# Side-chain replacements in a minibinder for a Bacteroidales RNA-binding protein

The target was an RNA-binding protein from Bacteroidales, or possibly one domain of it.

Target sequence: MDRINARKISDVLKEFLRENKLDRKFKERELMESWEEMVGRTINRSTKKIYIRERKLFVVLSSSVVRNELHMLKEEIVRKLNEKIGEEIITELVLK

Starting binder sequence: SDEDRAERMIRLLQELVEVLEEYMALVEAEAEGGDPEIAEELERKEDRFIRILERLNEIIKELRFEDMSEENFRAIERLIEELEEKAESQ

All structures, and all verdicts on whether binding rose, fell or held steady, came from computation rather than measurement.

## Variant 1

The starting binder served as the first template and received F65→S/D67→E/E88→T. Its loop residue F65 had rested against target K25 and F26, D67 had grazed target K49, and E88 in helix 3 had formed a salt bridge with target K14.

The variant was predicted to bind more weakly and was set aside. S65 kept a backbone hydrogen bond to target R29 but no longer reached F26, and T88 gave up the salt bridge. Either loss could have been responsible.

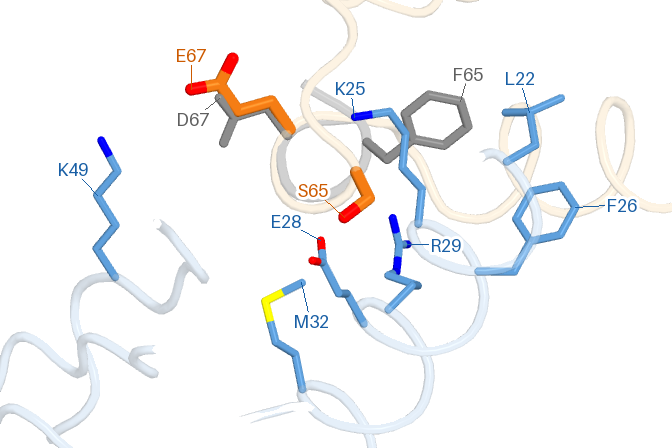
F65→S/D67→E near target L22, K25, F26, R29 and K49, with old side chains gray, new ones orange and target residues blue. Each close-up shows one of several predicted models, with close polar atoms joined by dashes; the text goes by what most predictions agree on, which may be fewer bonds.

## Variant 2

Next came D35→T/E77→R/I80→V. Binder D35 lay in a loop without lasting target contact. In helix 3, E77 had touched target F26, and I80 had met target L17, L22 and F26.

Tighter binding was predicted, and this variant became the template. R77 stayed against target F26 and formed a salt bridge with target E30, which binder F73 now touched too. The smaller V80 retained only F26. Placing a positive charge beside a target acid was the likeliest benefit, although it was not tested alone.

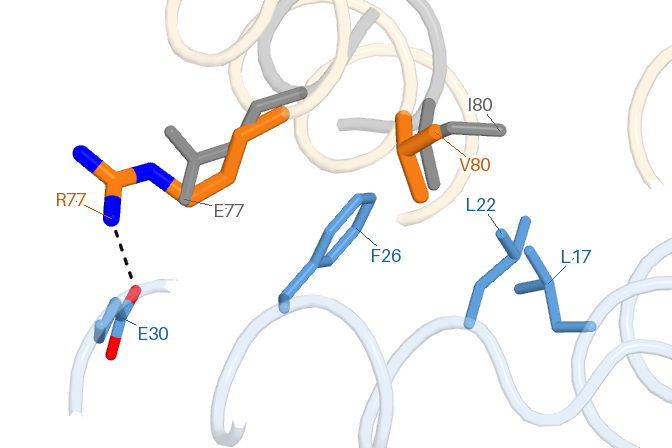
I80→V/E77→R beside target L17, L22, F26 and E30.

## Variant 3

The replacements were Y23→H/N57→A/E66→G. Y23 in helix 1 had touched target I9. N57 in helix 2 had met target F16 and hydrogen-bonded to N20, while loop residue E66 had contacted target M32 and Y51 and paired with R53.

Predicted binding was essentially unchanged, so the template stayed. H23 still reached target I9, but A57 and G66 made only faint contact. The lost interactions may have been dispensable, or offset as binder R64 parted from the similarly charged target R53.

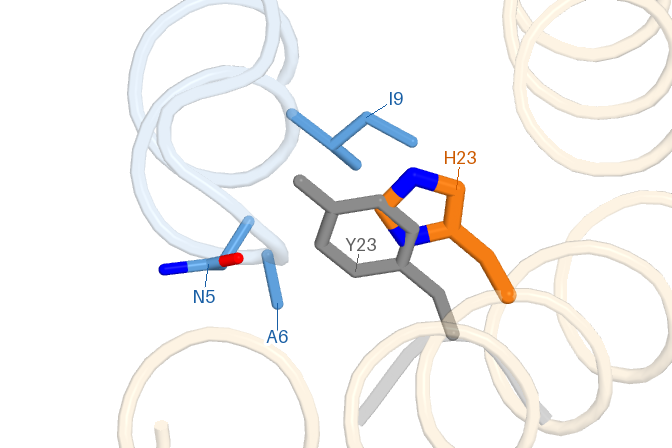
Y23→H with target N5, A6 and I9.

## Variant 4

I50→L/N57→Q/I60→W altered helix 2. Binder I50 had lacked a steady partner, N57 had hydrogen-bonded to target N20, and I60 had nestled among target F16, N20 and L22.

This combination was predicted to bind more weakly and was dropped. L50 reached target I4, Q57 lost the hydrogen bond, and W60 kept the isoleucine's neighbors. Since variant 3 had tolerated losing that bond, an awkward fit of the bulky tryptophan seemed a more plausible cause.

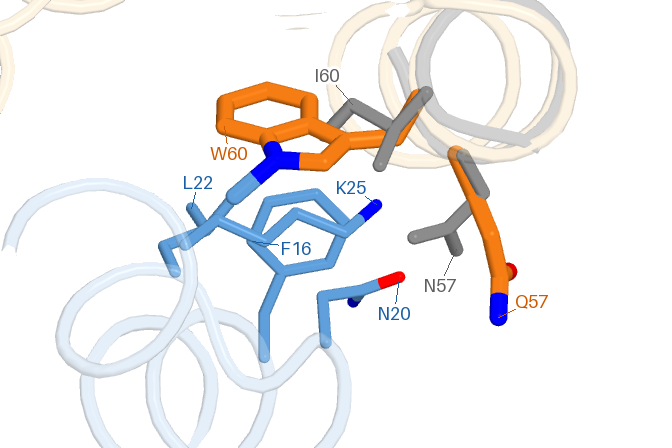
I60→W/N57→Q among target F16, N20, L22 and K25.

## Variant 5

This variant carried E46→M/L53→F/F65→Y. In helix 2, E46 had touched target I9 and L53 had touched target F16. Binder F65 had lain against target L22, K25 and F26.

Much weaker binding was predicted, and the template was kept. M46 added target K8 and F53 added target V12 and L13, whereas Y65 lost L22. The larger ring at 53 may have crowded the helices, or the hydroxyl at 65 may have suited its greasy surroundings poorly. Touching more residues did not ensure a better fit.

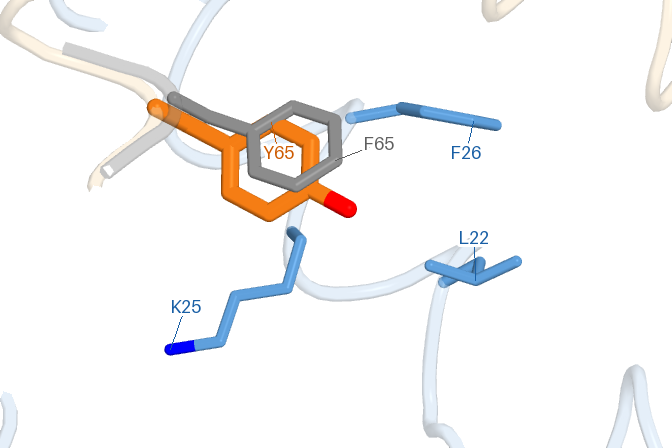
F65→Y next to target L22, K25 and F26.

## Variant 6

I60→K/L83→Y/A87→L spanned helices 2 and 3. Binder I60 had contacted target F16, N20 and L22, L83 had brushed target L13, and A87 had sat against target S10.

The variant was predicted to bind far more weakly and was discarded. It could not be placed reliably on the target, so its new contacts were unknown. A charge in a largely hydrophobic site, or extra bulk along helix 3, could have disrupted the fit.

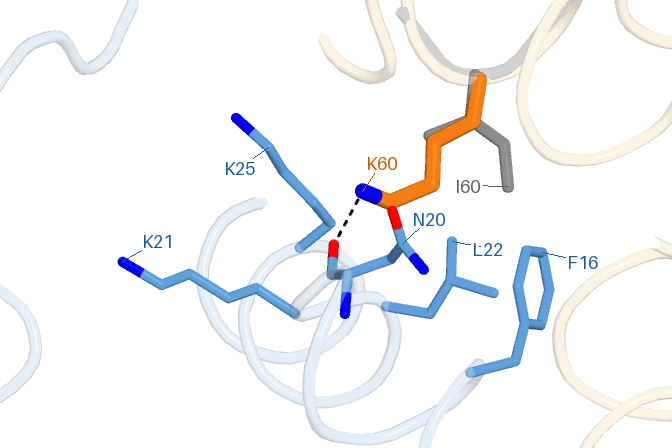
I60→K with target F16, N20, K21, L22 and K25.

## Variant 7

The template received I50→V/E66→N/E70→A. Binder I50 had made no lasting contact, E66 had engaged target M32, Y51 and R53, and E70 in helix 3 had sat near another acid, target E33.

The prediction was for about equal binding, and nothing was carried forward. N66 kept target M32 and hydrogen-bonded to the backbone of target I50, while A70 removed the like-charge pairing. Any relief from repulsion was apparently small or balanced by the losses at 66.

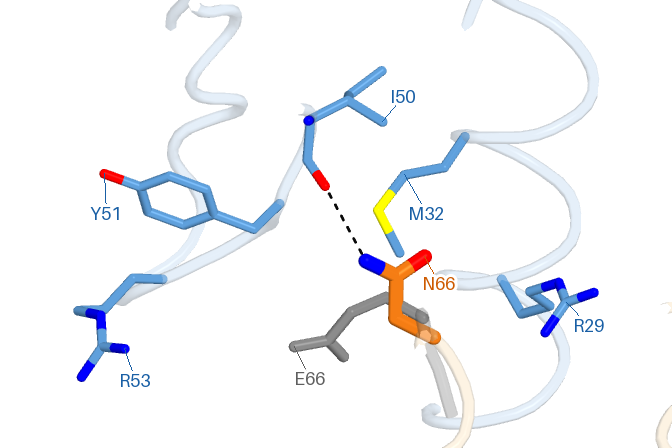
E66→N near target R29, M32, I50, Y51 and R53.

## Variant 8

Y23→L/E66→W/F73→L followed. Binder Y23 had touched target I9, E66 had formed a salt bridge with target R53, and F73 in helix 3 had covered target F26, R29 and E30.

With weaker binding predicted, the template remained. L23 still met target I9, and W66 lay on target M32 and Y51 without the salt bridge. L73 lost target E30, and binder R77 also lost its bridge to that acid. The ring at 73 may have helped organize this patch, though the other replacements could have contributed.

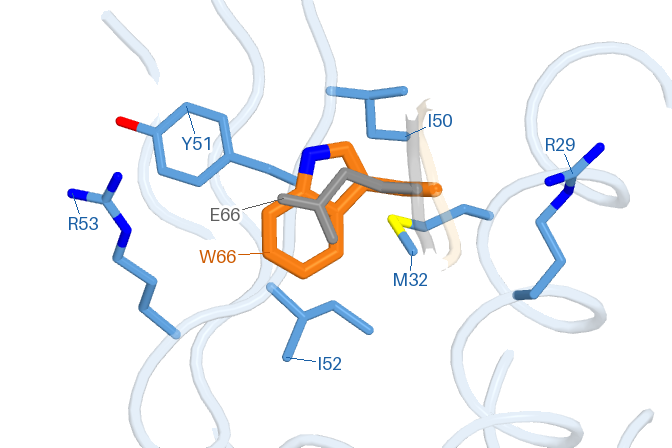
E66→W beside target R29, M32, Y51 and R53.

## Variant 9

E70→D/I76→G/R77→Q all fell in helix 3. Binder E70 had been close to target E33, I76 and R77 had leaned on target F26, and R77 had paired with target E30.

The result was predicted to bind much more weakly and was not kept. D70 gained a salt bridge to target R29 but stayed near E33. G76 scarcely reached target F26, and Q77 offered E30 a hydrogen bond in place of the bridge. Glycine probably cost both packing and helix stability, compounding the lost charge pair.

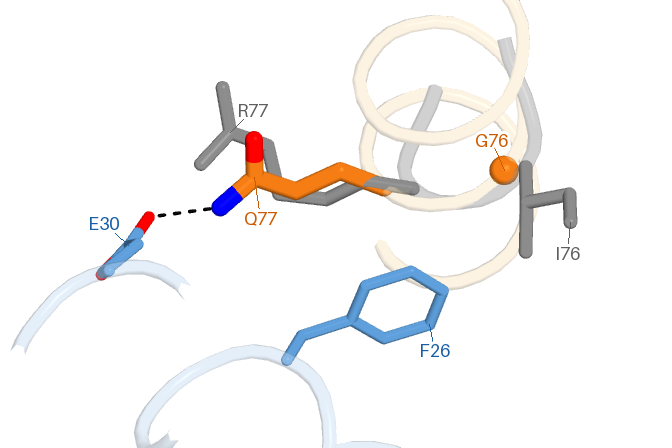
R77→Q/I76→G with target F26 and E30.

## Variant 10

The next set was L56→V/N57→D/L83→K. In helix 2, L56 and N57 had both touched target F16, with N57 also bonding to N20. Binder L83 had grazed target L13.

Predicted binding was far weaker, leaving the template in place. V56 and D57 preserved those interactions and K83 lay against target L13, so the contacts explained little. New charges beside hydrophobic target residues may have been costly to bury, and valine generally favors helices less than leucine does.

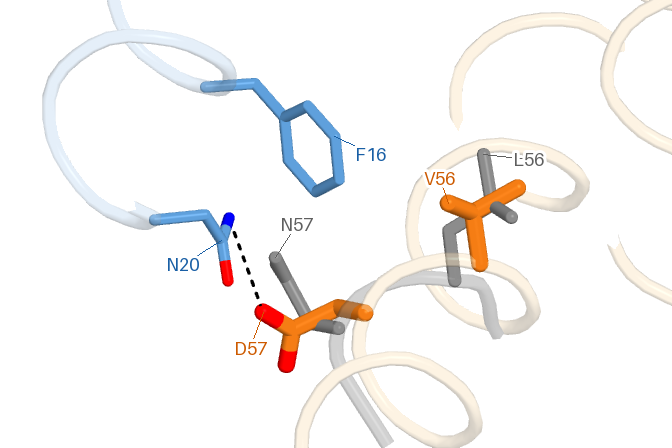
N57→D/L56→V alongside target F16 and N20.

## Variant 11

This variant combined V17→I/Y23→F/N57→F. In helix 1, V17 had lacked a steady target partner and Y23 had met target I9. Binder N57 had contacted target F16 and N20.

It was predicted to bind about as well as the template, which was retained. F23 touched target N5 and I9, I17 found no partner, and F57 only skimmed the surface. As in variant 3, the hydrogen bond from position 57 appeared optional.

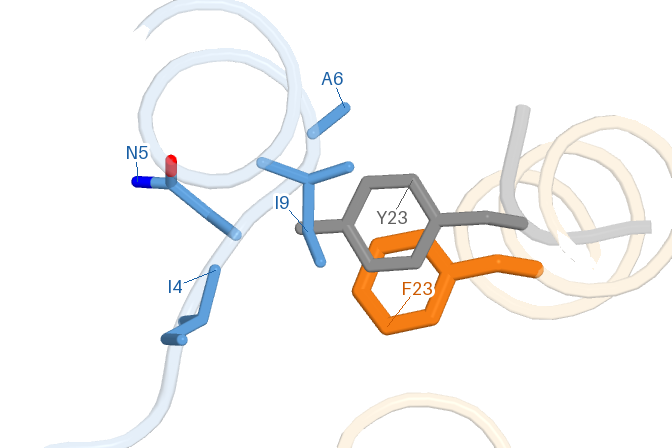
Y23→F near target I4, N5, A6 and I9.

## Variant 12

I50→Q/L53→K/L56→H made helix 2 more polar. Binder I50 had made no steady contact, while both leucines had rested on target F16.

The variant was predicted to bind far more weakly and was abandoned. K53 and H56 still met target F16, and H56 added N20, but binder N57 and I60 both lost touch with F16. Polar side chains probably made a poor cradle for this aromatic ring.

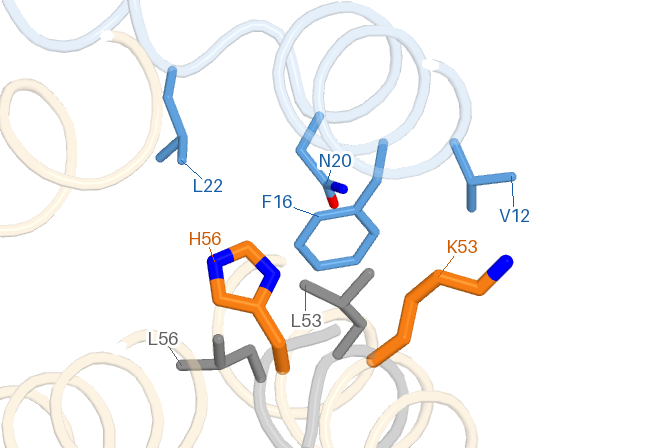
L56→H/L53→K with target V12, F16, N20 and L22.

## Variant 13

Here the replacements were F49→Y/E66→A/L83→M. F49 in helix 2 had touched target I9, E66 had engaged target M32, Y51 and R53, and L83 had brushed target L13.

Weaker binding was predicted, so the template stood. Y49 added target V12, M83 settled against target L13, and A66 kept only target M32. Because glycine at 66 had been tolerated in variant 3, suspicion fell more on the new hydroxyl at 49 or the flexible methionine at 83.

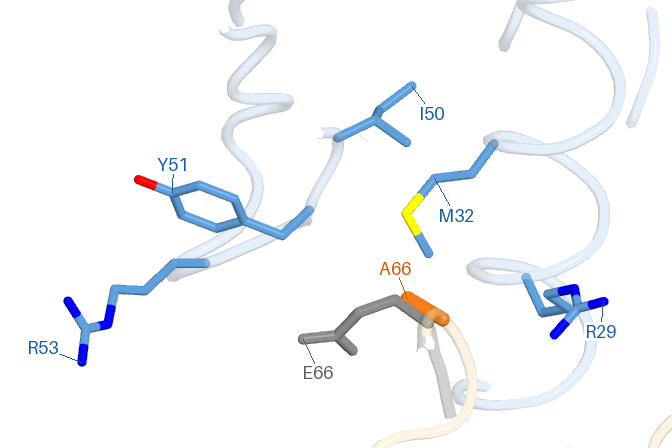
E66→A among target R29, M32, I50, Y51 and R53.

## Variant 14

L20→M/E46→Q/E70→P placed a replacement in each helix. Binder L20 had only just reached target I9, E46 had rested against it, and E70 had sat near target E33.

This variant was predicted to bind more tightly and became the template. M20 now lay against target I9 as Q46 drew back, and P70 removed an acid near target E33. Methionine's reach may have helped, and proline is often comfortable at the start of a helix. Charge removal alone was a less convincing explanation, given variant 7, but none of these replacements was isolated.

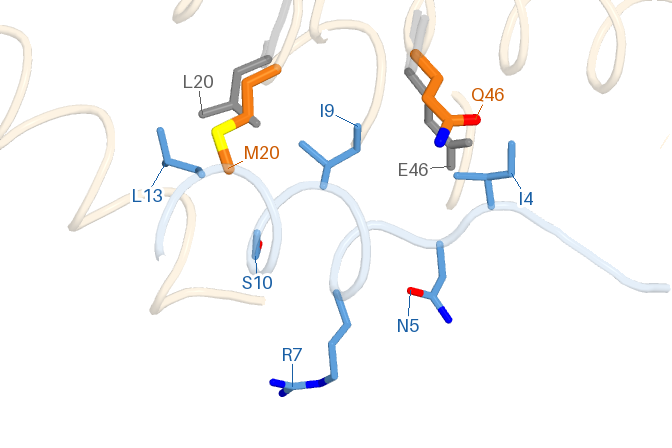
E46→Q/L20→M near target I4, N5, I9, S10 and L13.

## Variant 15

The new template received Y23→F/I60→D/S69→E. Its Y23 had touched target N5, A6 and I9 and hydrogen-bonded to the N5 backbone. I60 had met target F16, N20 and L22, and loop residue S69 had grazed target R29.

Binding was predicted to weaken, and the variant was dropped. F23 lost the hydrogen bond. D60 formed a salt bridge with target K25 but let go of F16 and L22. With phenylalanine at 23 tolerated in variant 11, the lost hydrophobic packing at 60 was the likelier cause.

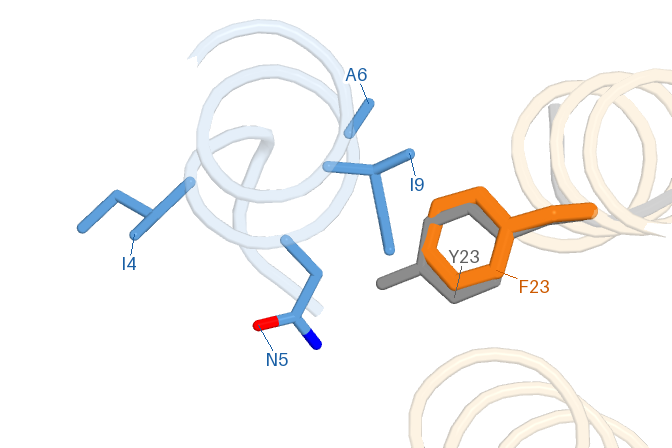
Y23→F beside target I4, N5, A6 and I9.

## Variant 16

E30→K/F73→I/R77→K came next. The binder's own E30, in helix 1, had made no steady contact. Binder F73 had covered target F26, R29 and E30, and R77 had paired with that target acid.

The variant was predicted to bind more weakly and was not adopted. I73 kept only target R29, and K77 touched target F26 without a salt bridge. The bridge from binder E88 to target K14 also vanished. Echoing variant 8, losing the ring at 73 may have loosened the neighboring charge pair.

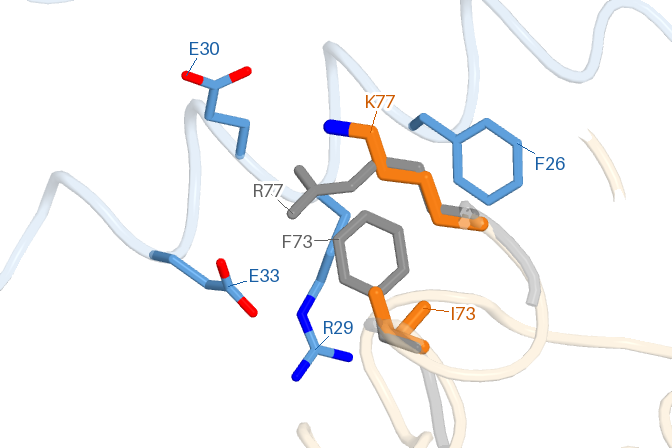
F73→I/R77→K with target F26, R29, E30 and E33.

## Variant 17

This set was F49→Y/D67→A/L83→I. In the current template, F49 had contacted target I9 and L13, L83 had also rested on L13, and D67 had lacked a steady partner.

The prediction was for weaker binding, and the template stayed. Y49 lost target L13, I83 kept it, and A67 brushed target R29. Tyrosine's hydroxyl again looked ill-suited to this hydrophobic patch, although both variants carrying it had also replaced L83.

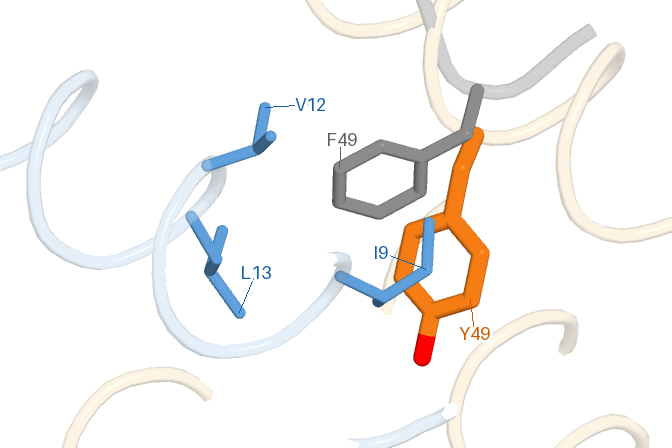
F49→Y next to target I9, V12 and L13.

## Variant 18

P70→V/R77→K/Q90→H altered helix 3 and the binder's tail. P70 had lightly touched target R29 and E33, R77 had engaged target F26 and E30, and Q90 had grazed target R7.

Predicted binding held roughly steady, so the template was kept. V70 and H90 remained peripheral, while K77 preserved both the packing and the salt bridge. Lysine thus seemed adequate with F73 present, pointing toward F73→I as the problem in variant 16.

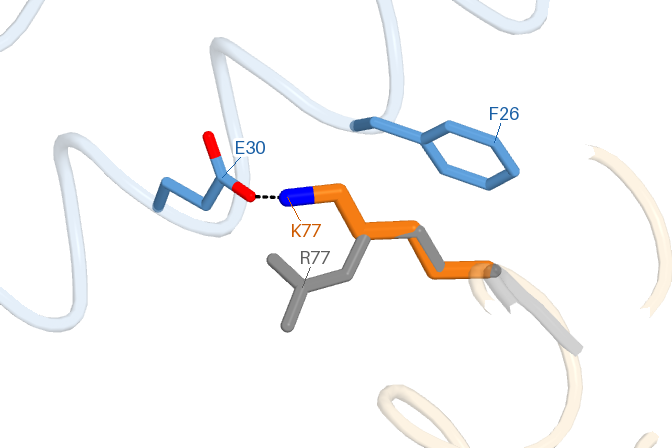
R77→K beside target F26 and E30.

## What the predictions favored

The best design was variant 14, which carried D35→T/E77→R/I80→V together with L20→M/E46→Q/E70→P. It was predicted to bind far more tightly than the starting binder, with a confidently modelled interface.

Final binder sequence: SDEDRAERMIRLLQELVEVMEEYMALVEAEAEGGTPEIAEELERKQDRFIRILERLNEIIKELRFEDMSPENFRAIRRLVEELEEKAESQ

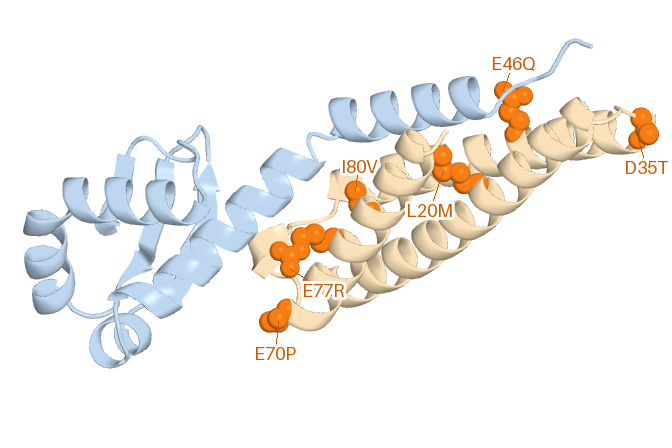
The whole final complex, with the target pale blue, the binder pale orange and side chains that differ from the start as orange spheres.

The predictions favored hydrophobic cover for target I9, L13, F16, L22 and F26. Binder M20, Y23 and F49 gathered around I9, with F49 and L83 on L13. The aliphatic L53, L56 and I60 cradled target F16, while the aromatic F65 and F73, helped by I76 and V80, surrounded target F26. Beside this core, the preferred designs offered a long, positive side chain at binder position 77 for target E30 and retained R74 opposite target E33. The best also had a neutral residue at 70. Binder positions 23, 57, 66 and 70 each tolerated several side chains.

Since replacements always came in groups, individual roles remained inferences. With that caveat, the predictions argued against charged or polar residues at binder positions 53, 56 and 60, lysine at 83, glycine at 76, and loss of the rings at 65 or 73. They also discouraged tyrosine at 49 or 65 and bulky aromatics at 53 or 60, even where these reached more of the target.